Biochemist: What surface does this nanobody cover on its target, a SixA phosphatase family protein from Microbacterium?

Structural biologist: A mostly helical face, with small nonpolar side chains set among charged ones. All structures and binding effects here are computed and would need experiments to confirm them.

Biochemist: The target sequence is: MIRLTIARHAKSDWSDGALSDHDRPLNRRGERDAPLMAARLTEADVHPAVLLSSTAVRALTTARVFGDALGLPVDARQDLYGASADELLSAATSSGADDVMIVAHDPGMTDLAGRLSRGRIDRMPTCAIATFAWETDDWTLVDAIEPASWDHLTPR

The starting nanobody is: QVQLVESGGGLVQAGGSLRLSCAASGFTISKALVHWYRQAPGKEREWVAAIIPKTGSTHYADSVKGRFTISRDNAKNTVYLQMNSLKPEDTAVYYCNVIRFLSPTEYEEYWGQGTQVTVSA

This is the structural model for those sequences.
């Protein structure tokens, strides 16, 4: 069985115009939402083998909260910064694991969630998590077949 | 009947310490997400710290990292906030907030009454 868990980073702070986009931190809402959603992961028994994250500060901060809750190190990847839906799926496929979690950005996250859910997921708001499971061991099939199950959790 | 009773607030000089308690009844605290929030006069309520159910993973706002420690005593059904190296800007009413999960998709939220912390210069 293959599982993919995708999460959009928690809400970022736009107040410091001197910071690059890559370096923007979480705002107060994002700091609250990340532990809430980490608790929901553990309540849902989500146990990935690998946790990948964009290098952006907002994504990495979110992923570290998830990693601490799940007992996993975060594998920070620059190629996940601004990644498209195809690039996100490719990172999961090439990870070497059958149960993968990725923390990254829109529009790629919303696009991928919509695609894998066959249009059932309309949007990935900040800190949303979508989990998909397929009855196969072959990553090349996940885009072609409907998942056996999926979940969508949002902070609201 | 769910109840949360906060205690341990008070007046302390800058550099001092206090330990806040949030004692729960009517449910098992180790199965809940527990937050501490604070609200200073004229300001919005601010998230301070969290302890994750079951695993006990802890998380902190940047403003309190290294000074505050959240912990849980399952035998007493109580969550604590140890506050060290207190500063005047830590002056606030501190609230315990509990998220009690009914399922992965459904939860109930409870707030304590608040306890005042005042840090004098």
């Amino acid at each position: 069985m293959i599982r993919l868990t995708i999460a959009r980073h928690a809400k970022s702070d736009w107040s410091d115009g001197a910071l690059s986009d890559h370096d923007r931190p979480l705002n107060r809402r994002g700091e609250r939402d990340a532990p809430l959603m980490a608790a929901r992961l553990t309540e849902a028994d989500v146990h990935p083998a690998v946790l990948l994250s964009s290098t952006a500060v907002r994504a990495l901060t979110t992923a570290r909260v998830f990693g601490d809750a799940l007992g996993l190190p975060v594998d920070a990847r620059q190629d996940l910064y601004g990644a498209s839906a195809d690039e996100l799926l490719s990172a999961a496929t090439s990870s070497g694991a059958d149960d993968v979690m990725i923390v990254a950005h829109d529009p790629g996250m919303t696009d991928l969630a919509g695609r894998l859910s066959r249009g059932r997921i309309d949007r990935m708001p900040t800190c949303a998590i979508a989990t998909f499971a397929w009855e196969t061991d072959d990553w090349t099939l996940v885009d072609a077949i409907e998942p056996a199950s999926w979940d969508h959790l949002t902070p609201r | 009947q769910v109840q949360l009773v906060e205690s341990g607030g008070g007046l302390v000089q800058a550099g001092g310490s206090l330990r806040l308690s949030c004692a729960a009844s009517g449910f098992t605290i180790s199965k809940a997400l527990v937050h501490w929030y604070r609200q200073a006069p004229g300001k919005e309520r601010e998230w301070v710290a969290a302890i994750i159910p079951k695993t006990g993973s802890t998380h902190y706002a940047d403003s309190v990292k290294g000074r505050f420690t959240i912990s849980r005593d399952n035998a007493k059904n109580t969550v604590y906030l140890q506050m060290n190296s207190l500063k005047p800007e830590d002056t606030a009413v501190y609230y315990c907030n509990v998220i009690r999960f009914l399922s992965p998709t459904e939860y109930e939220e409870y707030w304590g009454q608040g306890t005042q912390v005042t840090v004098s210069a």

Structural biologist: Numbering runs sequentially along each chain, without an antibody scheme. Each variant changes the nanobody and is compared with the parent sequence, the best design up to that point.

Biochemist: CDR1's Leu33 rests on target Leu36 and Ala39, and CDR2's Ser57 on target Asp68. Good or bad for binding: p.Leu33Asp with p.Ser57Arg?

Structural biologist: Very bad, by prediction, with no reliable binding pose. Burying a carboxylate against nonpolar residues is probably costly, though Arg57 may share the blame.

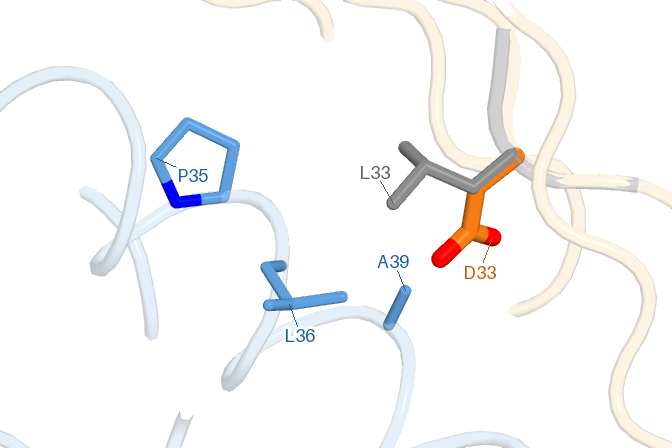
p.Leu33Asp overlaid on the parent's pose near Pro35, Leu36 and Ala39, with the old side chain gray, the new one orange and target residues blue. Dashes in these pictures mark polar contacts in a single prediction; only those that persist from model to model count as bonds in the text.

Biochemist: At that same contact with target Leu36 and Ala39, does the nanobody bind better with p.Leu33Tyr alone?

Structural biologist: No, predicted binding is far worse, and no convincing complex emerges. The ring may be too bulky to sit against the helix.

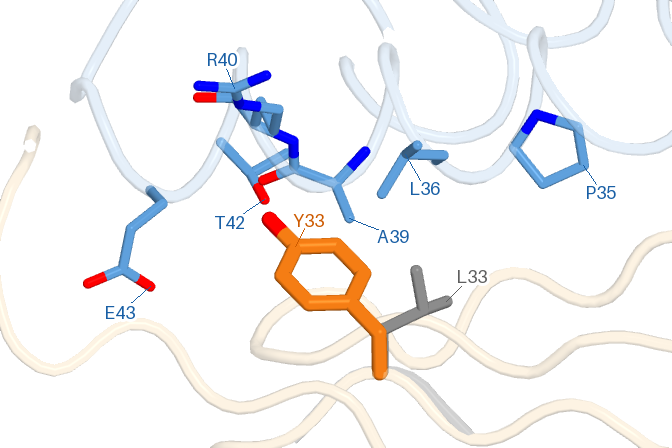
p.Leu33Tyr overlaid on the parent's pose near target Pro35, Leu36 and Ala39.

Biochemist: CDR2's Ile52 touches target Pro35 and Ala39, while CDR3's Ser103 has no steady partner. Can I order p.Leu33Tyr, p.Ile52Val and p.Ser103His together without losing binding?

Structural biologist: No, binding likely drops sharply, and the pose is uncertain. Tyr33 does that by itself, so we learn little about the other two.

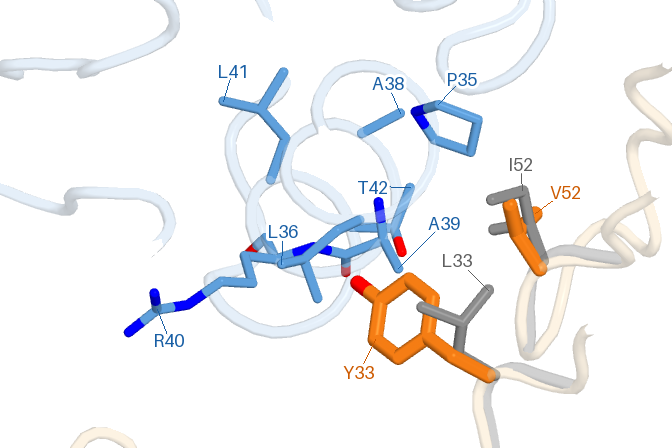
p.Leu33Tyr and p.Ile52Val overlaid on the parent's pose near target Pro35, Leu36 and Ala39.

Biochemist: Say what p.Ile52Met does to the interaction, at that contact with target Pro35 and Ala39.

Structural biologist: It loosens the modelled interaction. Methionine keeps both partners and adds target Ala38, so lost contacts don't explain it. Perhaps the stiffer isoleucine fits this surface better.

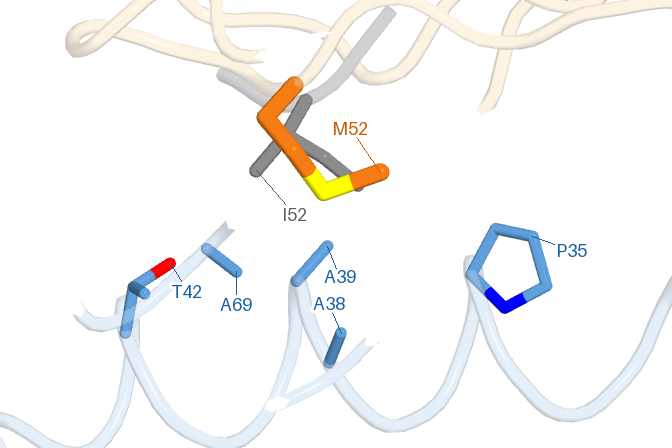
p.Ile52Met beside target Pro35, Ala38 and Ala39.

Biochemist: In CDR3, Phe101 lies against target Ala39, Arg40 and Glu43. Pro104 touches target Glu43 and Ala44, with a backbone hydrogen bond to Arg40. Do p.Ile52Tyr, p.Phe101Ile and p.Pro104Gln together compromise recognition?

Structural biologist: Yes, severely in the prediction, leaving no dependable pose. Three contacting residues change at once, so none can be singled out.

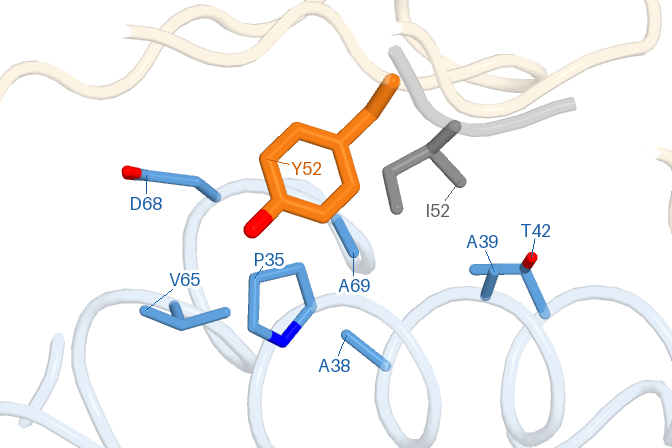
p.Ile52Tyr near target Pro35, Ala38 and Ala39.

Biochemist: CDR2's Pro53 touches target Ala39, and Pro104 sits by target Arg40, Glu43 and Ala44. Good or bad: p.Pro53Asp with p.Pro104Trp?

Structural biologist: Neither, by prediction. Trp104 keeps proline's contacts and reaches target Asp151 and Leu153, while nanobody Lys54 gains contacts with target Thr42 and Glu43. But Asp53 lands near Glu43, and repulsion may cancel those gains.

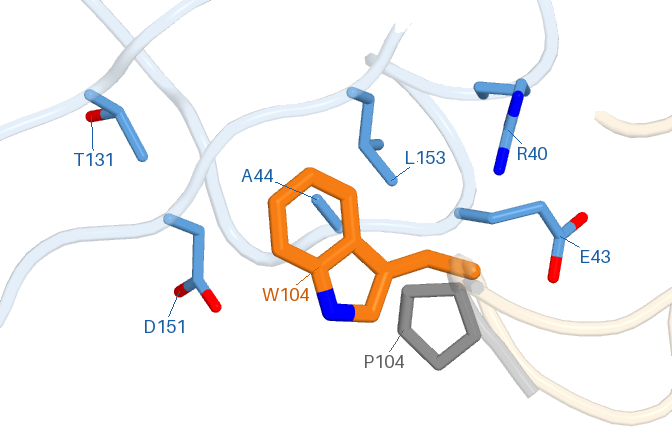
p.Pro104Trp among target Arg40, Glu43, Ala44, Asp151 and Leu153.

Biochemist: CDR1's Lys31 and CDR3's Glu108 have no steady partners, and nanobody Tyr107 only grazes target Pro155. Does it bind better with p.Lys31Arg, p.Tyr107Trp and p.Glu108Tyr?

Structural biologist: Yes, predicted binding improves, and this becomes the parent sequence. Trp107 lies against target Arg40, a common pairing for an aromatic ring, while Arg31 and Tyr108 make no lasting contact. The credit can't be divided among the three.

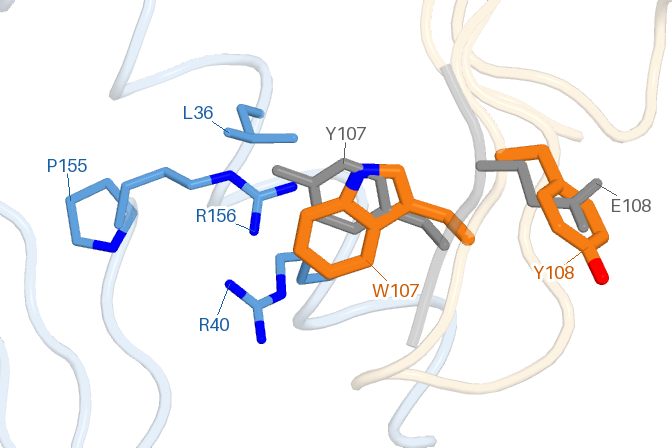
p.Tyr107Trp and p.Glu108Tyr with target Leu36, Arg40 and Pro155.

Biochemist: Nanobody Leu33 still meets target Leu36 and Ala39. Can I order p.Leu33Ile without worrying about binding?

Structural biologist: No, binding likely drops a long way. Ile33 keeps Ala39 but loses Leu36, and a new salt bridge from nanobody Lys54 to target Asp45 doesn't compensate. The two side chains are isomers, which suggests shape matters here.

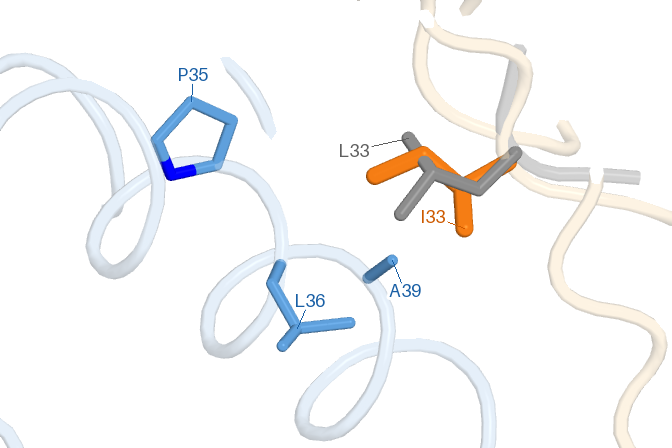
p.Leu33Ile facing target Pro35, Leu36 and Ala39.

Biochemist: Nanobody Pro53 touches target Ala39, and CDR3's Thr105 brushes target Arg40 and Leu153. Say what p.Pro53Val with p.Thr105Ser does.

Structural biologist: The pair tightens the modelled interaction and joins the parent sequence. Val53 has no steady contact and Ser105 remains marginal, so the effect may be indirect. Nanobody Arg31 gains a salt bridge to target Glu43, Ile52 trades target Pro35 for Ala38, and Ser57 reaches target Ala69. Framework Asp62 loses a backbone hydrogen bond to target Glu31.

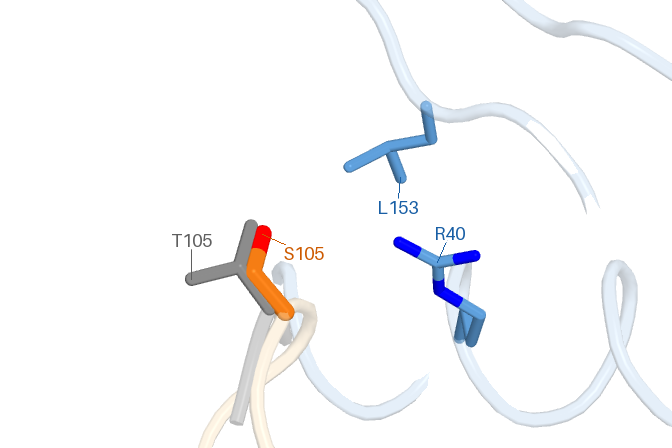
p.Thr105Ser beside target Arg40 and Leu153.

Biochemist: CDR2's His59 now touches target Pro35, Val65 and Asp68, and Phe101 spans target Leu36, Ala39, Arg40 and Glu43. Do p.His59Trp and p.Phe101Met compromise recognition?

Structural biologist: Yes, predicted recognition suffers. Trp59 loses Asp68, and Met101 loses Leu36 and Ala39. Nanobody Ser57 gives up target Ala69 but hydrogen-bonds to Asp68's backbone. Thinner nonpolar packing is a plausible cause, though either change could be responsible.

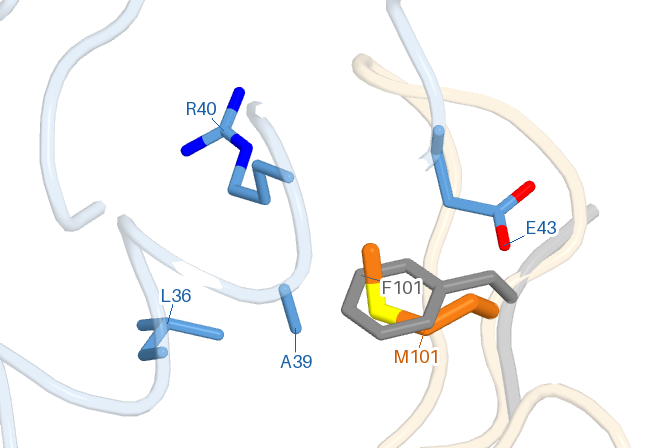
p.Phe101Met with target Leu36, Ala39, Arg40 and Glu43.

Biochemist: In this parent, Leu33 covers target Pro35, Leu36 and Ala39, and Ser57 meets target Asp68 and Ala69. Good or bad: p.Leu33Ile with p.Ser57Tyr?

Structural biologist: Very bad, as computed. Ile33 keeps all three partners and Tyr57 adds target Val65, so the contacts don't explain it. Isoleucine is the suspect, given its earlier showing alone.

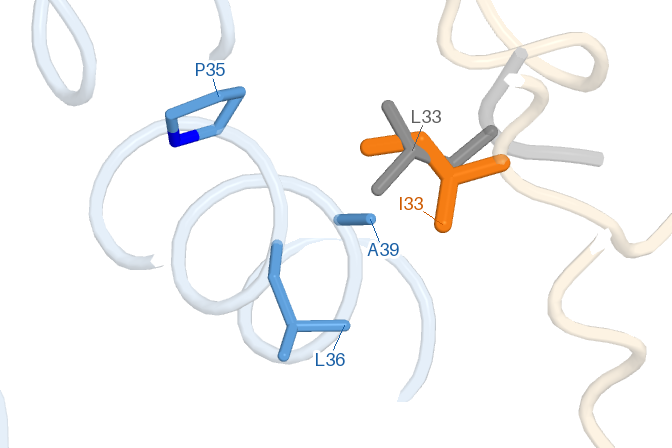
p.Leu33Ile against target Pro35, Leu36 and Ala39.

Biochemist: Nanobody Arg31 pairs with target Glu43, and Lys54 hydrogen-bonds to target Thr42's backbone. Is binding better with p.Arg31Tyr and p.Lys54Glu?

Structural biologist: No, it is predicted to be far worse, without a credible pose. Removing two positive charges and adding a negative one near target Glu43 and Asp45 probably turns attraction into repulsion.

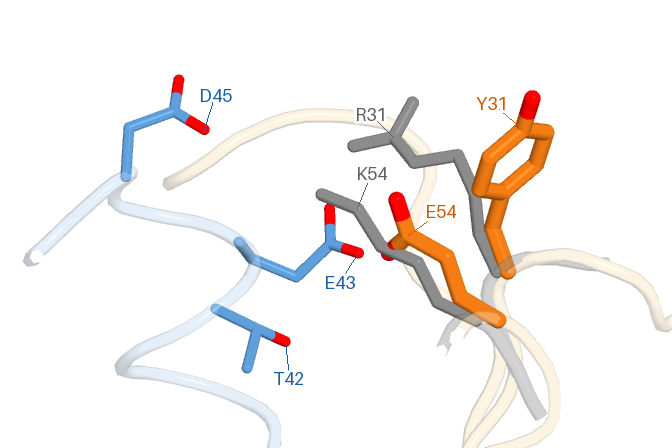
p.Lys54Glu and p.Arg31Tyr overlaid on the parent's pose near target Thr42, Glu43 and Asp45.

Biochemist: CDR2's Thr58 just skims target Asp68, and Pro104 still meets target Arg40, Glu43 and Ala44. Can I safely order p.Thr58Tyr with p.Pro104Ala?

Structural biologist: Yes, binding should hold steady, though the parent stays. Tyr58 remains peripheral and Ala104 keeps proline's contacts. The hydrogen bond to Arg40 uses the backbone, so it apparently doesn't need the ring.

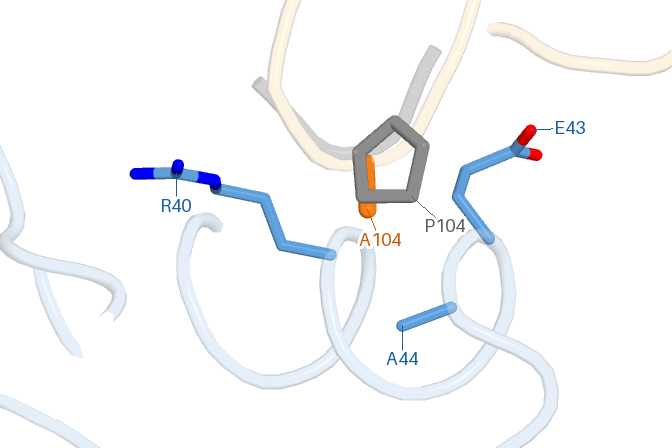
p.Pro104Ala beside target Arg40, Glu43 and Ala44.

Biochemist: Say what p.Pro104Ile does at those same contacts.

Structural biologist: It loosens the predicted interaction. The contacts persist, and nanobody Arg31 even adds packing on target Glu43, so they offer no explanation. Alanine and tryptophan are both tolerated in their paired variants, so I suspect branching near the backbone rather than size.

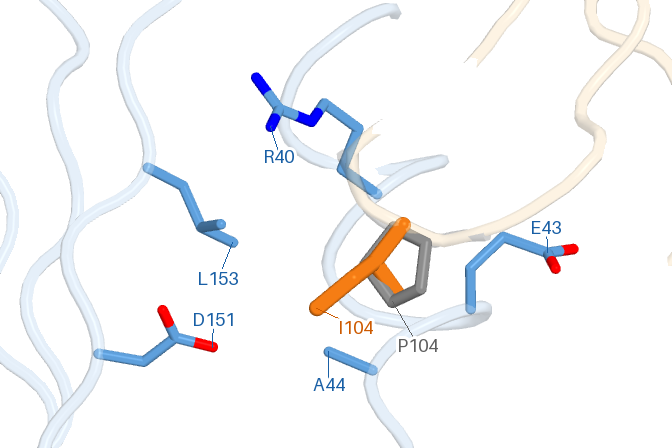
p.Pro104Ile with target Arg40, Glu43, Ala44, Asp151 and Leu153.

Biochemist: Nanobody Trp107 lies against target Arg40. Does p.Trp107Glu compromise recognition?

Structural biologist: Yes, in the prediction. Glu107 forms a salt bridge with Arg40, but nanobody Pro104 loses its backbone hydrogen bond to that arginine. An exposed ion pair may not repay the loss of that bond and the aromatic ring.

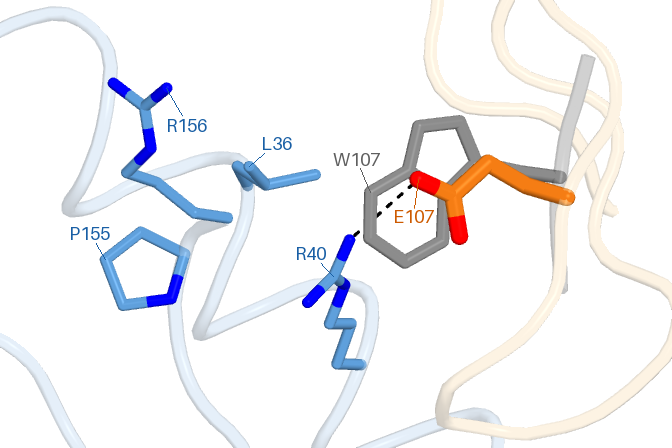
p.Trp107Glu near target Leu36, Arg40 and Pro155.

Biochemist: Nanobody Arg31 bridges to target Glu43, while Pro104 and Trp107 both engage target Arg40. Good or bad: p.Arg31Lys, p.Pro104Ile and p.Trp107Asp?

Structural biologist: Very bad, by prediction, and no pose is trustworthy. Ile104 and an acid at 107 are each unfavorable alone, so their costs may add. Lysine's share is unknown.

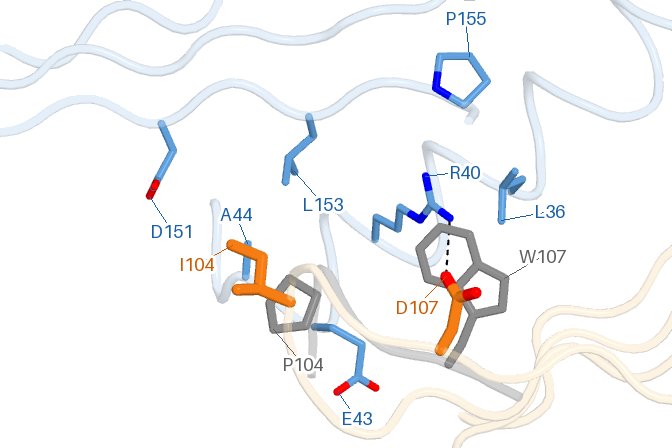
p.Pro104Ile and p.Trp107Asp overlaid on the parent's pose near target Arg40, Glu43 and Ala44.

Biochemist: CDR2's Thr55 touches target Thr42. Does the nanobody bind better with p.Thr55Val?

Structural biologist: Yes, predicted binding is better, and the change enters the parent sequence. Val55 keeps Thr42 and adds target Ala69. Swapping a hydroxyl for a methyl preserves the shape and probably suits these methyl-bearing neighbors.

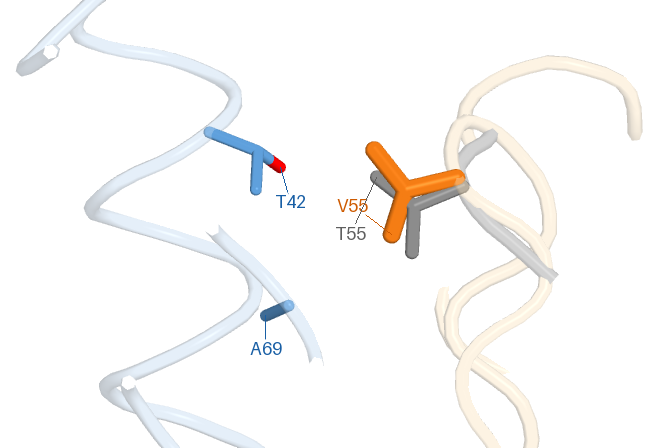
p.Thr55Val beside target Thr42 and Ala69.

Biochemist: Nanobody Trp107 still rests on target Arg40. Can I order p.Trp107Tyr without losing binding?

Structural biologist: Yes, binding should hold steady, and the parent stays. Tyr107 has no steady target contact, so tryptophan's packing seems dispensable here and may not explain the earlier three-change gain.

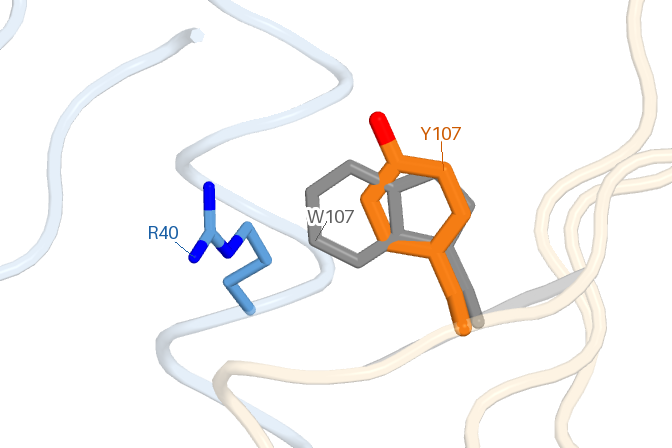
p.Trp107Tyr beside target Arg40.

Biochemist: Which design comes out best overall?

Structural biologist: The one carrying p.Lys31Arg, p.Pro53Val, p.Thr55Val, p.Thr105Ser, p.Tyr107Trp and p.Glu108Tyr. It is predicted to bind far better than the start, with a confidently modelled interface.

Its sequence is: QVQLVESGGGLVQAGGSLRLSCAASGFTISRALVHWYRQAPGKEREWVAAIIVKVGSTHYADSVKGRFTISRDNAKNTVYLQMNSLKPEDTAVYYCNVIRFLSPSEWYEYWGQGTQVTVSA

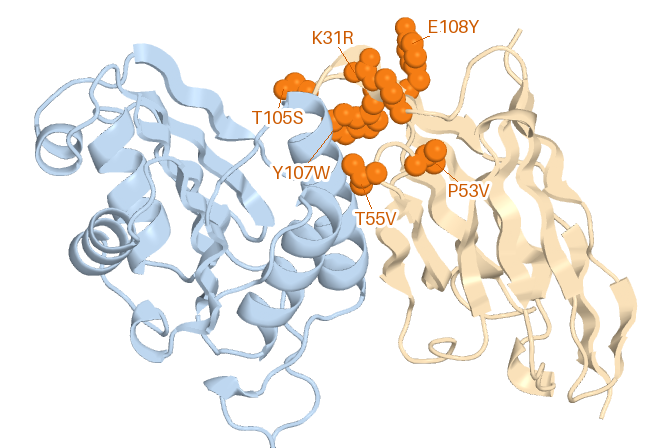
The final complex, with the target pale blue, the nanobody pale orange and side chains that differ from the start as orange spheres.

Biochemist: So what does this target want from a binder?

Structural biologist: The predictions favor closely fitted nonpolar side chains over target Pro35, Leu36, Ala38 and Ala39. That means nanobody Leu33 above all, with Ile52 and probably Phe101. Valine at 55 suits target Thr42 and Ala69, while nanobody Ser57 and His59 cover the neighboring helix around target Val65 and Asp68.

They also favor positive charge, from nanobody Arg31 and Lys54, facing target Glu43 and Asp45. Near target Arg40, keep the backbone hydrogen bond from position 104, where proline serves and alanine appears to, and use tryptophan or tyrosine at 107. Val53, Ser105 and Tyr108 come with predicted gains, but their individual roles are unresolved.

Avoid replacing Leu33, even with its isomer, and avoid methionine at 52, isoleucine at 104, and acids at 107 or, probably, 54. An added contact or salt bridge does not by itself mean better predicted binding on this surface.